# A minibinder on the helical face of a TetR-family protein

The binder covers a largely helical surface of a TetR-family regulatory protein from Nocardia africana, where arginines lie beside a stretch of nonpolar side chains. All structures and binding effects described here are computed predictions, not measurements.

Target sequence: MVTTAVQLADREGLAAATLPKIAAALSVTPMSIYRHIGSKNELLGLMSDAGMGAPPELPSGSWRSMLRAWALAQLERHRARPWLTQLPITGPPNGPNTVAWMDAGLRALRDTALDWPAKVGAIMVVSG

Starting binder, 81 residues: SFSYAALLAALRVIRNSRIPGPEEVVKEQLRLLHDNNPEISDELYRDLESAIESFFDKVGGDPEKISVDDAIDFLEAVFFS

Predicted starting complex, target first:
């Protein structure tokens, strides 16, 4: 279901990823889809997580070089799927890929003197 | 320390926005943060304000033209200067 929604957004844009169109693509009723996702915001969060996929392995180096590689990898994912930048902020990260991206960014800053809140904030500034 | 996360979250939102006057919006968020967190010294507030001004002077005030390198240079100036 989420994979179908991502594929629809890839082909026809984010506006095409509607419950009726997802249901039609799966040959099921819209009510059948509704039982799985609960809300539109939950679907959008799942699409964001699935659409980003897992972060790449980052090259070892300075915090600057690792954070740069991390940020550029994010931009590449957004370039490949432009609709990712159109998704609203829906709350704290709760998908496995979203958590993995956060973890990769925090690891880039591991050897800096920044405290935890500053590391999170720095990642958010370069995220994009 | 929690104040930095809130400030940087606000900067991220503004960086990705197309609103006019992005520097003024970020400075207003910094002012509100300072007002709501009295443990932030006036010296730290002024240092952060200066870093914001330098960042927007460098990029010419267009948040869509902020490069990854510009963002990292800003972080270095704020946290490691």
């Amino acid at each position: 279901m989420v994979t179908t929604a991502v594929q629809l957004a890839d082909r026809e844009g984010l506006a095409a990823a509607t419950l009726p169109k997802i249901a039609a693509a799966l040959s099921v009723t819209p009510m059948s889809i509704y039982r799985h996702i609960g809300s539109k915001n939950e679907l959008l969060g799942l699409m964001s997580d699935a659409g980003m996929g897992a972060p790449p392995e980052l090259p070892s180096g300075s915090w600057r070089s690792m954070l740069r590689a991390w940020a550029l990898a994010q931009l590449e994912r957004h370039r490949a799927r432009p609709w990712l930048t159109q998704l609203p902020i829906t709350g704290p990260p709760n998908g496995p890929n979203t958590v993995a991206w956060m973890d990769a960014g925090l690891r880039a800053l591991r050897d800096t003197a920044l405290d935890w809140p500053a590391k999170v904030g720095a990642i958010m500034v370069v995220s994009g | 320390s929690f104040s930095y996360a809130a400030l940087l979250a606000a900067l991220r939102v503004i960086r990705n926005s197309r609103i006019p006057g992005p520097e003024e919006v970020v400075k207003e968020q910094l002012r509100l943060l300072h007002d709501n967190n009295p443990e932030i010294s006036d010296e730290l507030y002024r240092d952060l304000e200066s870093a914001i001004e330098s960042f927007f002077d460098k990029v010419g005030g267009d948040p869509e033209k902020i490069s990854v390198d510009d963002a990292i240079d800003f972080l270095e100036a704020v946290f490691f200067s």

Binder helix 1 lies along the target's P117 to S127. Helix 4 spans the target's W63 to L75 and also reaches A118 to V126. Each round mutates the best design so far, initially this starting binder, and is compared with it.

## Helix 4 and the surface around the target's R64

What is the verdict on A9→K, V68→T and E76→A: a help, a hindrance, or neither? A predicted hindrance, so they are dropped. In helix 1, A9 rests on the target's M124. In helix 4, V68 sits against the target's R68, A71, L72 and L75, while E76 meets its W63 and forms a salt bridge with R64. Alanine cannot keep that bridge, but the variant has no reliable placement to confirm the cause.

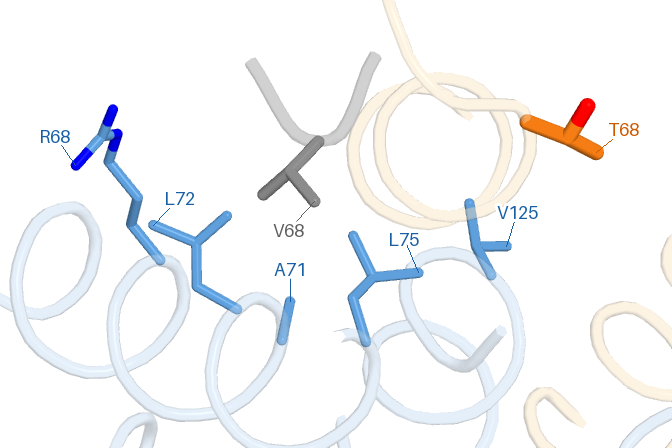
V68→T laid onto the earlier pose near target R68, A71, L72 and L75, with the old side chain gray, the new one orange and the target's residues blue. In every panel, a dashed line is a polar contact in that particular model; the discussion ignores those that don't recur across predictions.

Do F2→Y, A71→R and I72→L weaken or strengthen binding? They are predicted to strengthen it, and all are carried forward. In helix 4, A71 meets only the target's V126, whereas the longer arginine also covers V125 and hydrogen-bonds to its backbone. Binder L72 gives up I72's contact with the target's W63, keeps R64, L67 and R68, and gains V126 and a backbone hydrogen bond to R64. Position 2, in helix 1, stays off the target. The binder shifts, loosening its R12 and R15, so the helix 4 gains probably outweigh those losses.

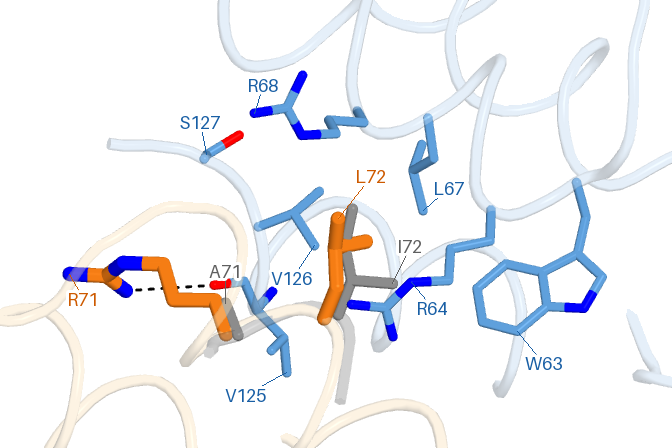
I72→L and A71→R near target R64, L67, R68, V125 and V126.

Assume L72→A and E76→I are introduced. Is binding predicted to drop? Yes, steeply, and they are discarded. Alanine offers little to fill the binder leucine's place among the target's R64, L67, R68 and V126, and isoleucine cannot replace E76's charge pairing with R64. Either could matter, though the modelled placement is too uncertain to tell.

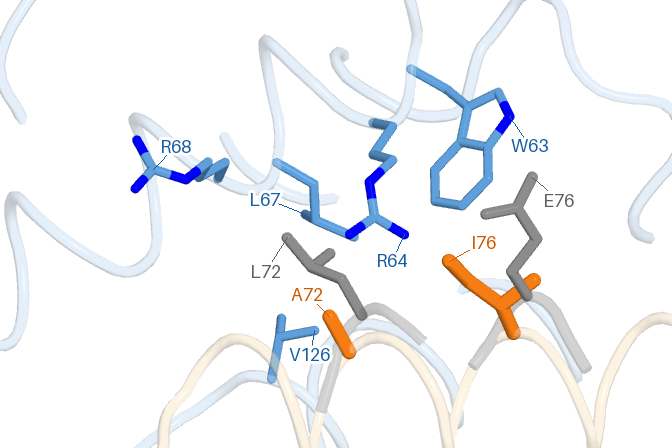
L72→A and E76→I laid onto the earlier pose near target W63, R64, L67 and V126.

Could L72→F, D73→E and F80→L weaken the interaction? Yes, they are expected to weaken it greatly, and none is kept. No dependable complex emerges. A rigid ring may fit poorly at binder position 72, and glutamate lengthens the helix 4 side chain that pairs with the target's R64. In the terminal loop, leucine replaces the ring that lies against the target's W63, T112 and L114.

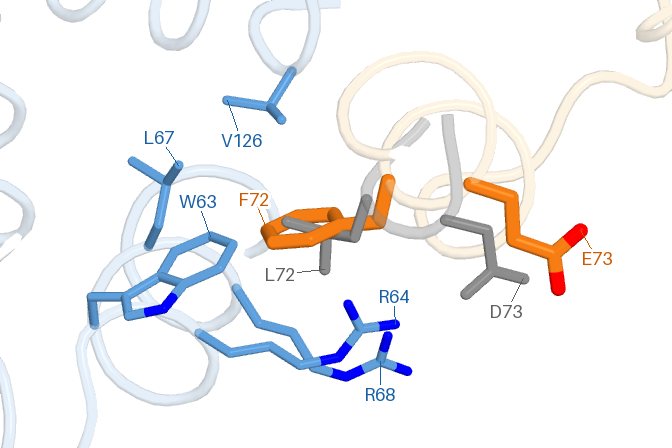
L72→F and D73→E near target W63, R64, L67 and R68.

## Helix 1 and its neighbours on helix 4

Are L8→Y, V68→K and F80→Y favourable changes? No, they are predicted to be unfavourable and are set aside. In helix 1, L8 grazes the target's V120, G121 and M124, and tyrosine grazes only G121. As the binder moves, K68 keeps the target's A71 and hydrogen-bonds to the V126 backbone, but leaves R68 and L72. Y80 loses the phenylalanine's hold altogether. New contacts from binder R71 to target G128 and binder F79 to target W63 apparently do not compensate.

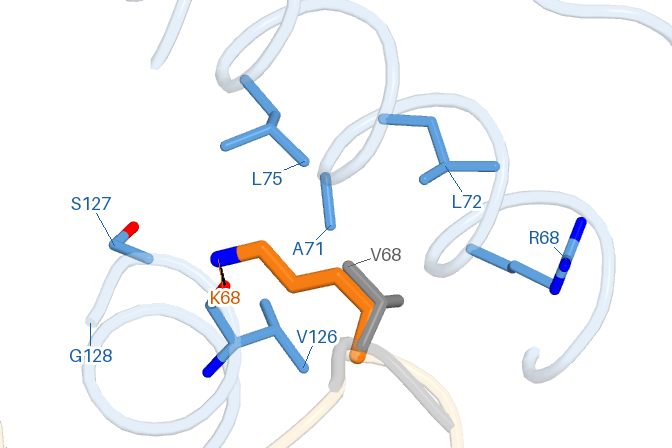
V68→K near target R68, A71, L72 and V126.

True or false: Y4→W, L8→Q and D73→W would cost some binding? False; predicted binding is about the same, and the best design so far stands. Position 4, in helix 1, loses its light touch on the target's P117 and A118, and Q8 also comes away. W73 merely brushes the target's R64, with no salt bridge, and binder L72 loses its backbone hydrogen bond. However, the binder resettles with its L7, L11 and I14 against the target's G121, M124 and V125 respectively, which may balance the losses.

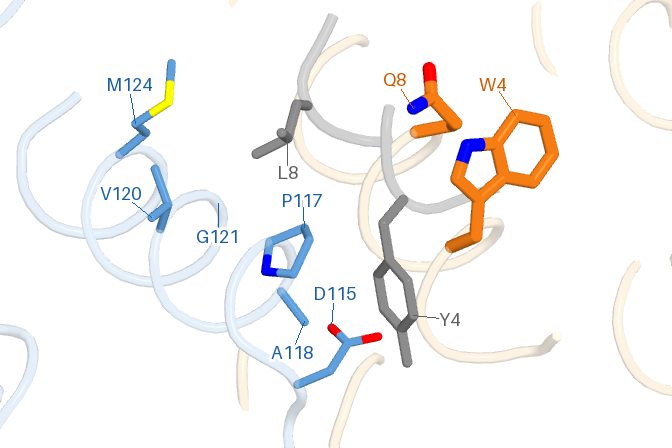
Y4→W and L8→Q near target P117, A118, V120, G121 and M124.

Are H34→R and L75→A a help, a hindrance, or neither? Neither, by prediction, and they are not adopted. Position 34, in helix 2, has no lasting target contact before or after. Binder L75, in helix 4, presses against the target's A122, V125 and V126, which alanine only skims. The binder shifts, its F79 gaining the target's G121 and its L72 losing the backbone hydrogen bond. A large side chain seems optional at binder position 75.

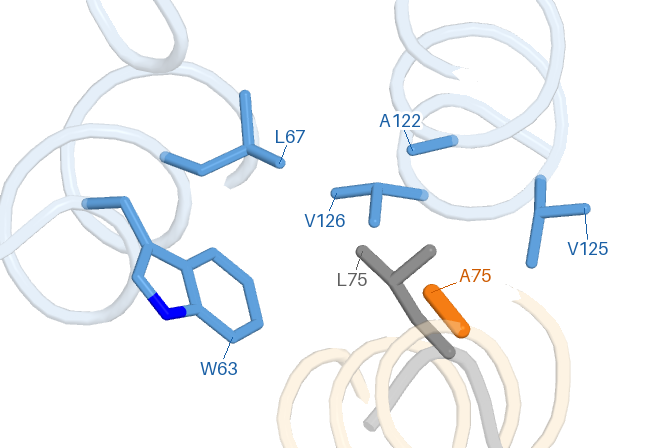
L75→A near target A122, V125 and V126.

Do L8→R, R71→V and D73→E weaken or strengthen binding? They weaken it sharply in the prediction and are dropped. Valine lacks the reach and side-chain hydrogen bonding that binder R71 uses at the target's V125. R8 brings charge near the target's nonpolar V120 and M124, and E73 alters the pairing with R64. Without a trustworthy placement, these remain possible causes only.

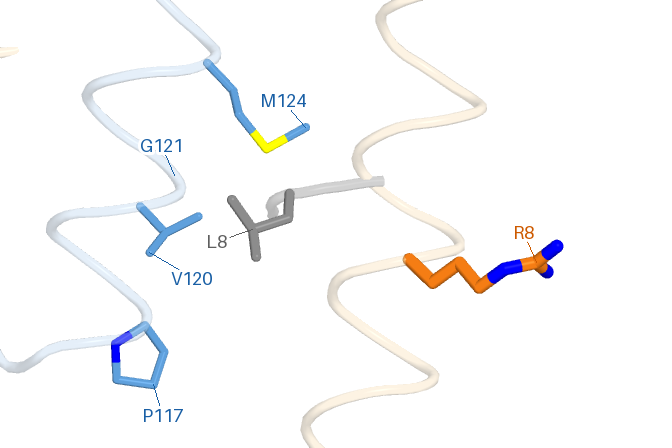
L8→R laid onto the earlier pose near target P117, V120, G121 and M124.

## The nonpolar contacts along helix 4

Suppose Y4→E, L72→F and F80→M are made. Is binding predicted to fall? Yes, a long way, so none is retained. Binder Y4 has little contact to lose, which points tentatively to the ring introduced beside the target's L67 or the ring removed beside its W63. The complex is too poorly defined to separate them.

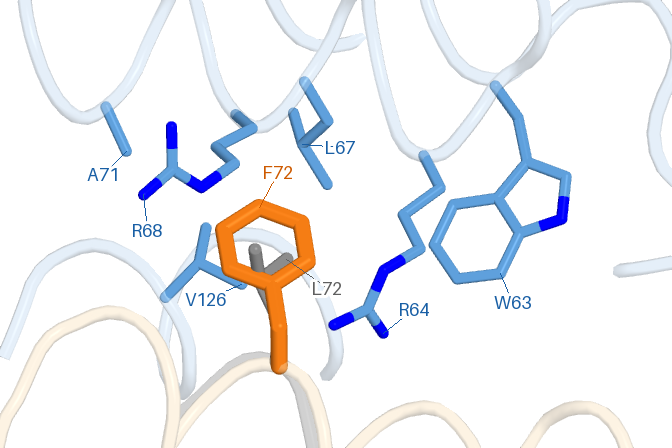
L72→F near target W63, R64, L67, R68 and V126.

Could R12→F, L72→A and F80→M weaken the interaction? Yes, a large loss is predicted, and they are discarded. Binder R12, in helix 1, lies against the target's M124, but the variant cannot be placed with confidence. Both smaller and larger replacements for binder L72 now accompany steep losses, suggesting a close fit, although other mutations are always present.

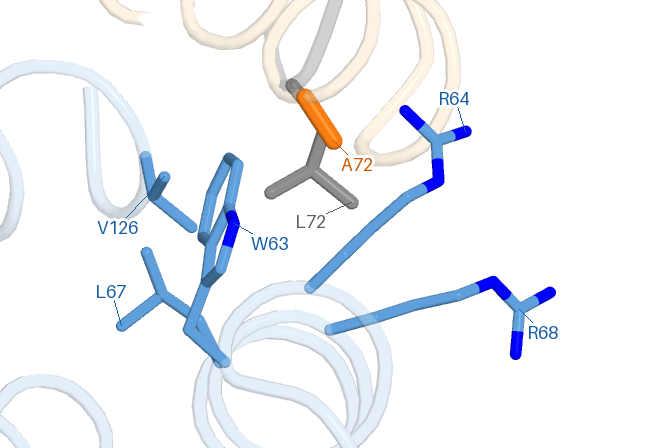
L72→A near target R64, L67, R68 and V126.

Are R12→F, R15→Q and V68→S favourable? They are predicted to be neutral, and the best design so far is unchanged. Binder positions 12 and 15, both in helix 1, let go of the target's M124 and S127. The small, polar S68 only brushes the target's A71, L72 and L75. Meanwhile the binder's L7, L11 and I14 move onto the target's P117, M124 and V125, again suggesting that helix 1 can compensate by using other side chains.

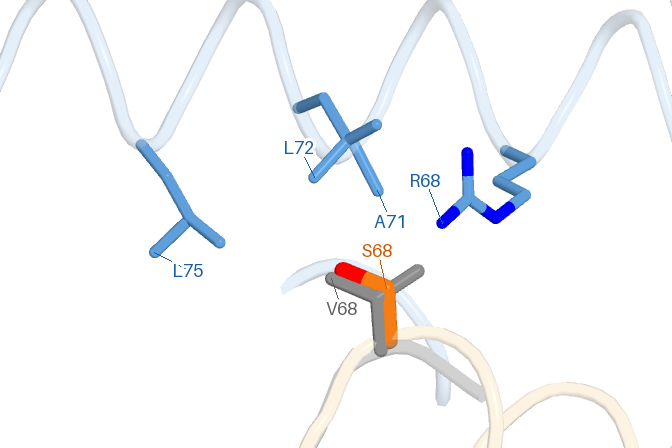
V68→S near target R68, A71, L72 and L75.

## The ends of helices 1 and 4

True or false: A9→L, S17→L and L75→A would cost some binding? False; predicted binding rises greatly, and all are carried forward. Binder position 9 remains off the target, while L17, in the loop after helix 1, newly grazes the target's G128. Binder A75 sits against the target's A122 and V125 but gives up V126. The binder repositions, so that its S3 hydrogen-bonds to the target's D115 and its L7 meets P117 and V120, although its L72 loses the backbone hydrogen bond. Better seating of helix 1 may explain the gain. L75→A appears earlier in a neutral round, so it cannot take the credit alone.

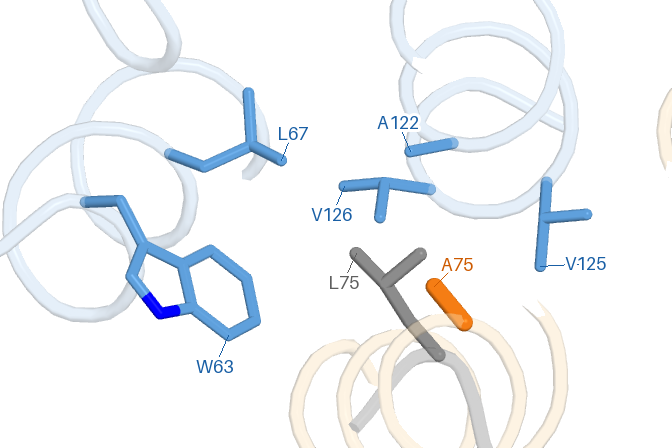
L75→A near target W63, L67, A122, V125 and V126.

Do S3→E, D73→G and F79→Y help, hinder, or do neither? They hinder binding severely in the prediction and are dropped. No reliable arrangement is found, but each has a plausible cost. E3, at the start of helix 1, puts a negative charge near the target's D115. Glycine removes the salt bridge to the target's R64 and may loosen helix 4. Near that helix's end, tyrosine adds a hydroxyl where F79 fits against the target's L114, A118, G121 and A122.

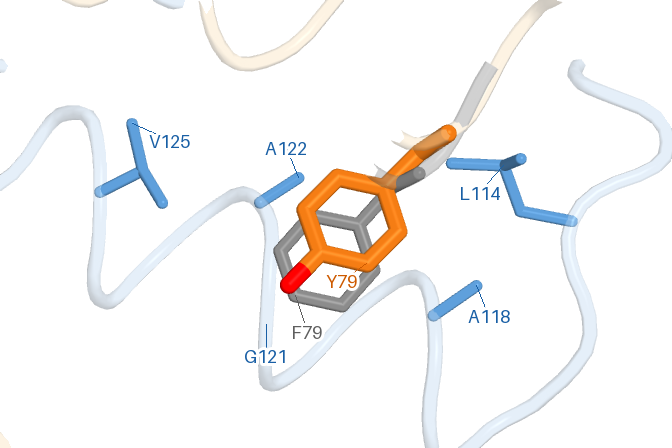
F79→Y near target L114, A118, G121 and A122.

Do D73→N and F80→H weaken or strengthen binding? They are expected to weaken it greatly, and neither is kept. Asparagine removes the charge facing the target's R64, and histidine offers a smaller, more polar ring to its W63, T112 and L114. The placement is uncertain, but an earlier variant tolerates losing the D73 salt bridge, making position 80 the likelier cause.

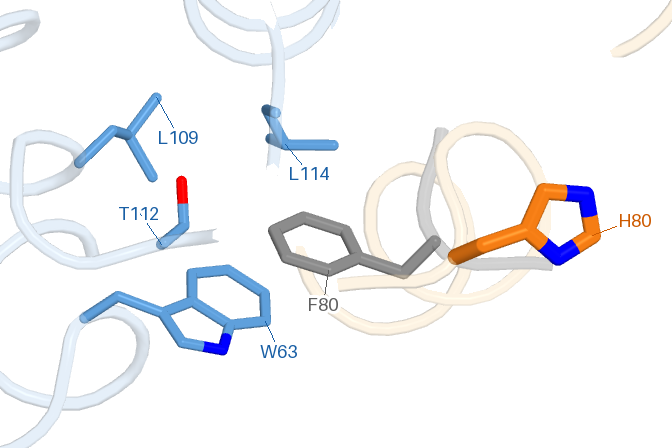
F80→H near target W63, L109, T112 and L114.

## The target's arginines and the surface around its M124

Assume I14→V and D69→E are introduced. Is binding predicted to drop? No, it is predicted to rise, and both are carried forward. In helix 4, E69 preserves aspartate's salt bridges to the target's R64 and R68, and its longer side chain also lies against R68. In helix 1, I14 contacts the target's M124 and G128, whereas valine only grazes M124 and V125. Binder A75 also loses the target's V125. Glutamate's reach is a plausible benefit, but it is not tested alone.

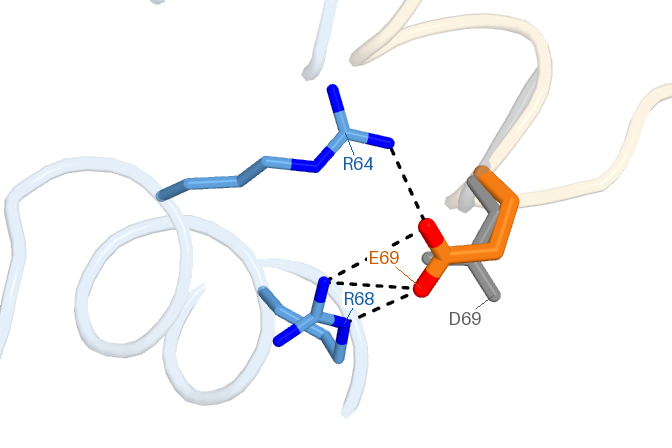
D69→E near target R64 and R68.

Could L7→F, L11→N and V14→A weaken the interaction? Yes, a large loss is predicted, and they are discarded. All lie in helix 1. F7 keeps leucine's contacts with the target's P117 and V120 and adds G121 and M124. N11 still meets the target's M124, and A14 still grazes M124 and V125, while binder R71 no longer nestles against V125. These contacts do not explain so large a drop, though a polar amide may suit methionine poorly.

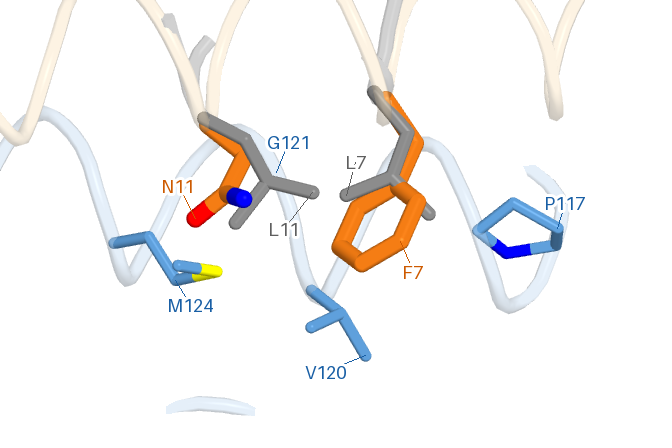
L7→F and L11→N near target P117, V120, G121 and M124.

## The whole interface

The best design overall carries F2→Y, A9→L, I14→V, S17→L, D69→E, A71→R, I72→L and L75→A. It is predicted to bind far better than the starting binder, with a confidently modelled interface.

Final binder: SYSYAALLLALRVVRNLRIPGPEEVVKEQLRLLHDNNPEISDELYRDLESAIESFFDKVGGDPEKISVEDRLDFAEAVFFS

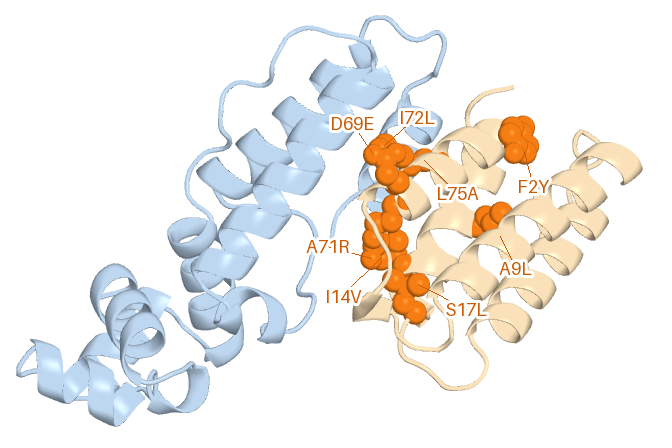
The whole final complex, with the target pale blue, the binder pale orange and the side chains that differ from the start as orange spheres.

The predictions favor a nonpolar core on helix 4, with leucine at binder position 72 against the target's L67 and V126, and phenylalanines at 79 and 80 over its A118, L114 and W63. Alanine suffices at binder position 75, and valine suits 68, although serine is tolerated there in one combination. Around this core, they favor acidic binder residues E69, D73 and E76 facing the target's R64, with E69 also reaching R68, and an arginine at 71 to hydrogen-bond to the target's V125 backbone. D73 appears replaceable when helix 1 compensates.

On helix 1, they favor serine at 3 beside the target's D115, and aliphatic L7, A10 and L11 along its P117, V120, G121 and M124. They argue against alanine or phenylalanine at binder position 72, losing the acid at 76, replacing F80, and adding polarity at 11 or 79. Every round combines mutations, so each of these preferences is an inference.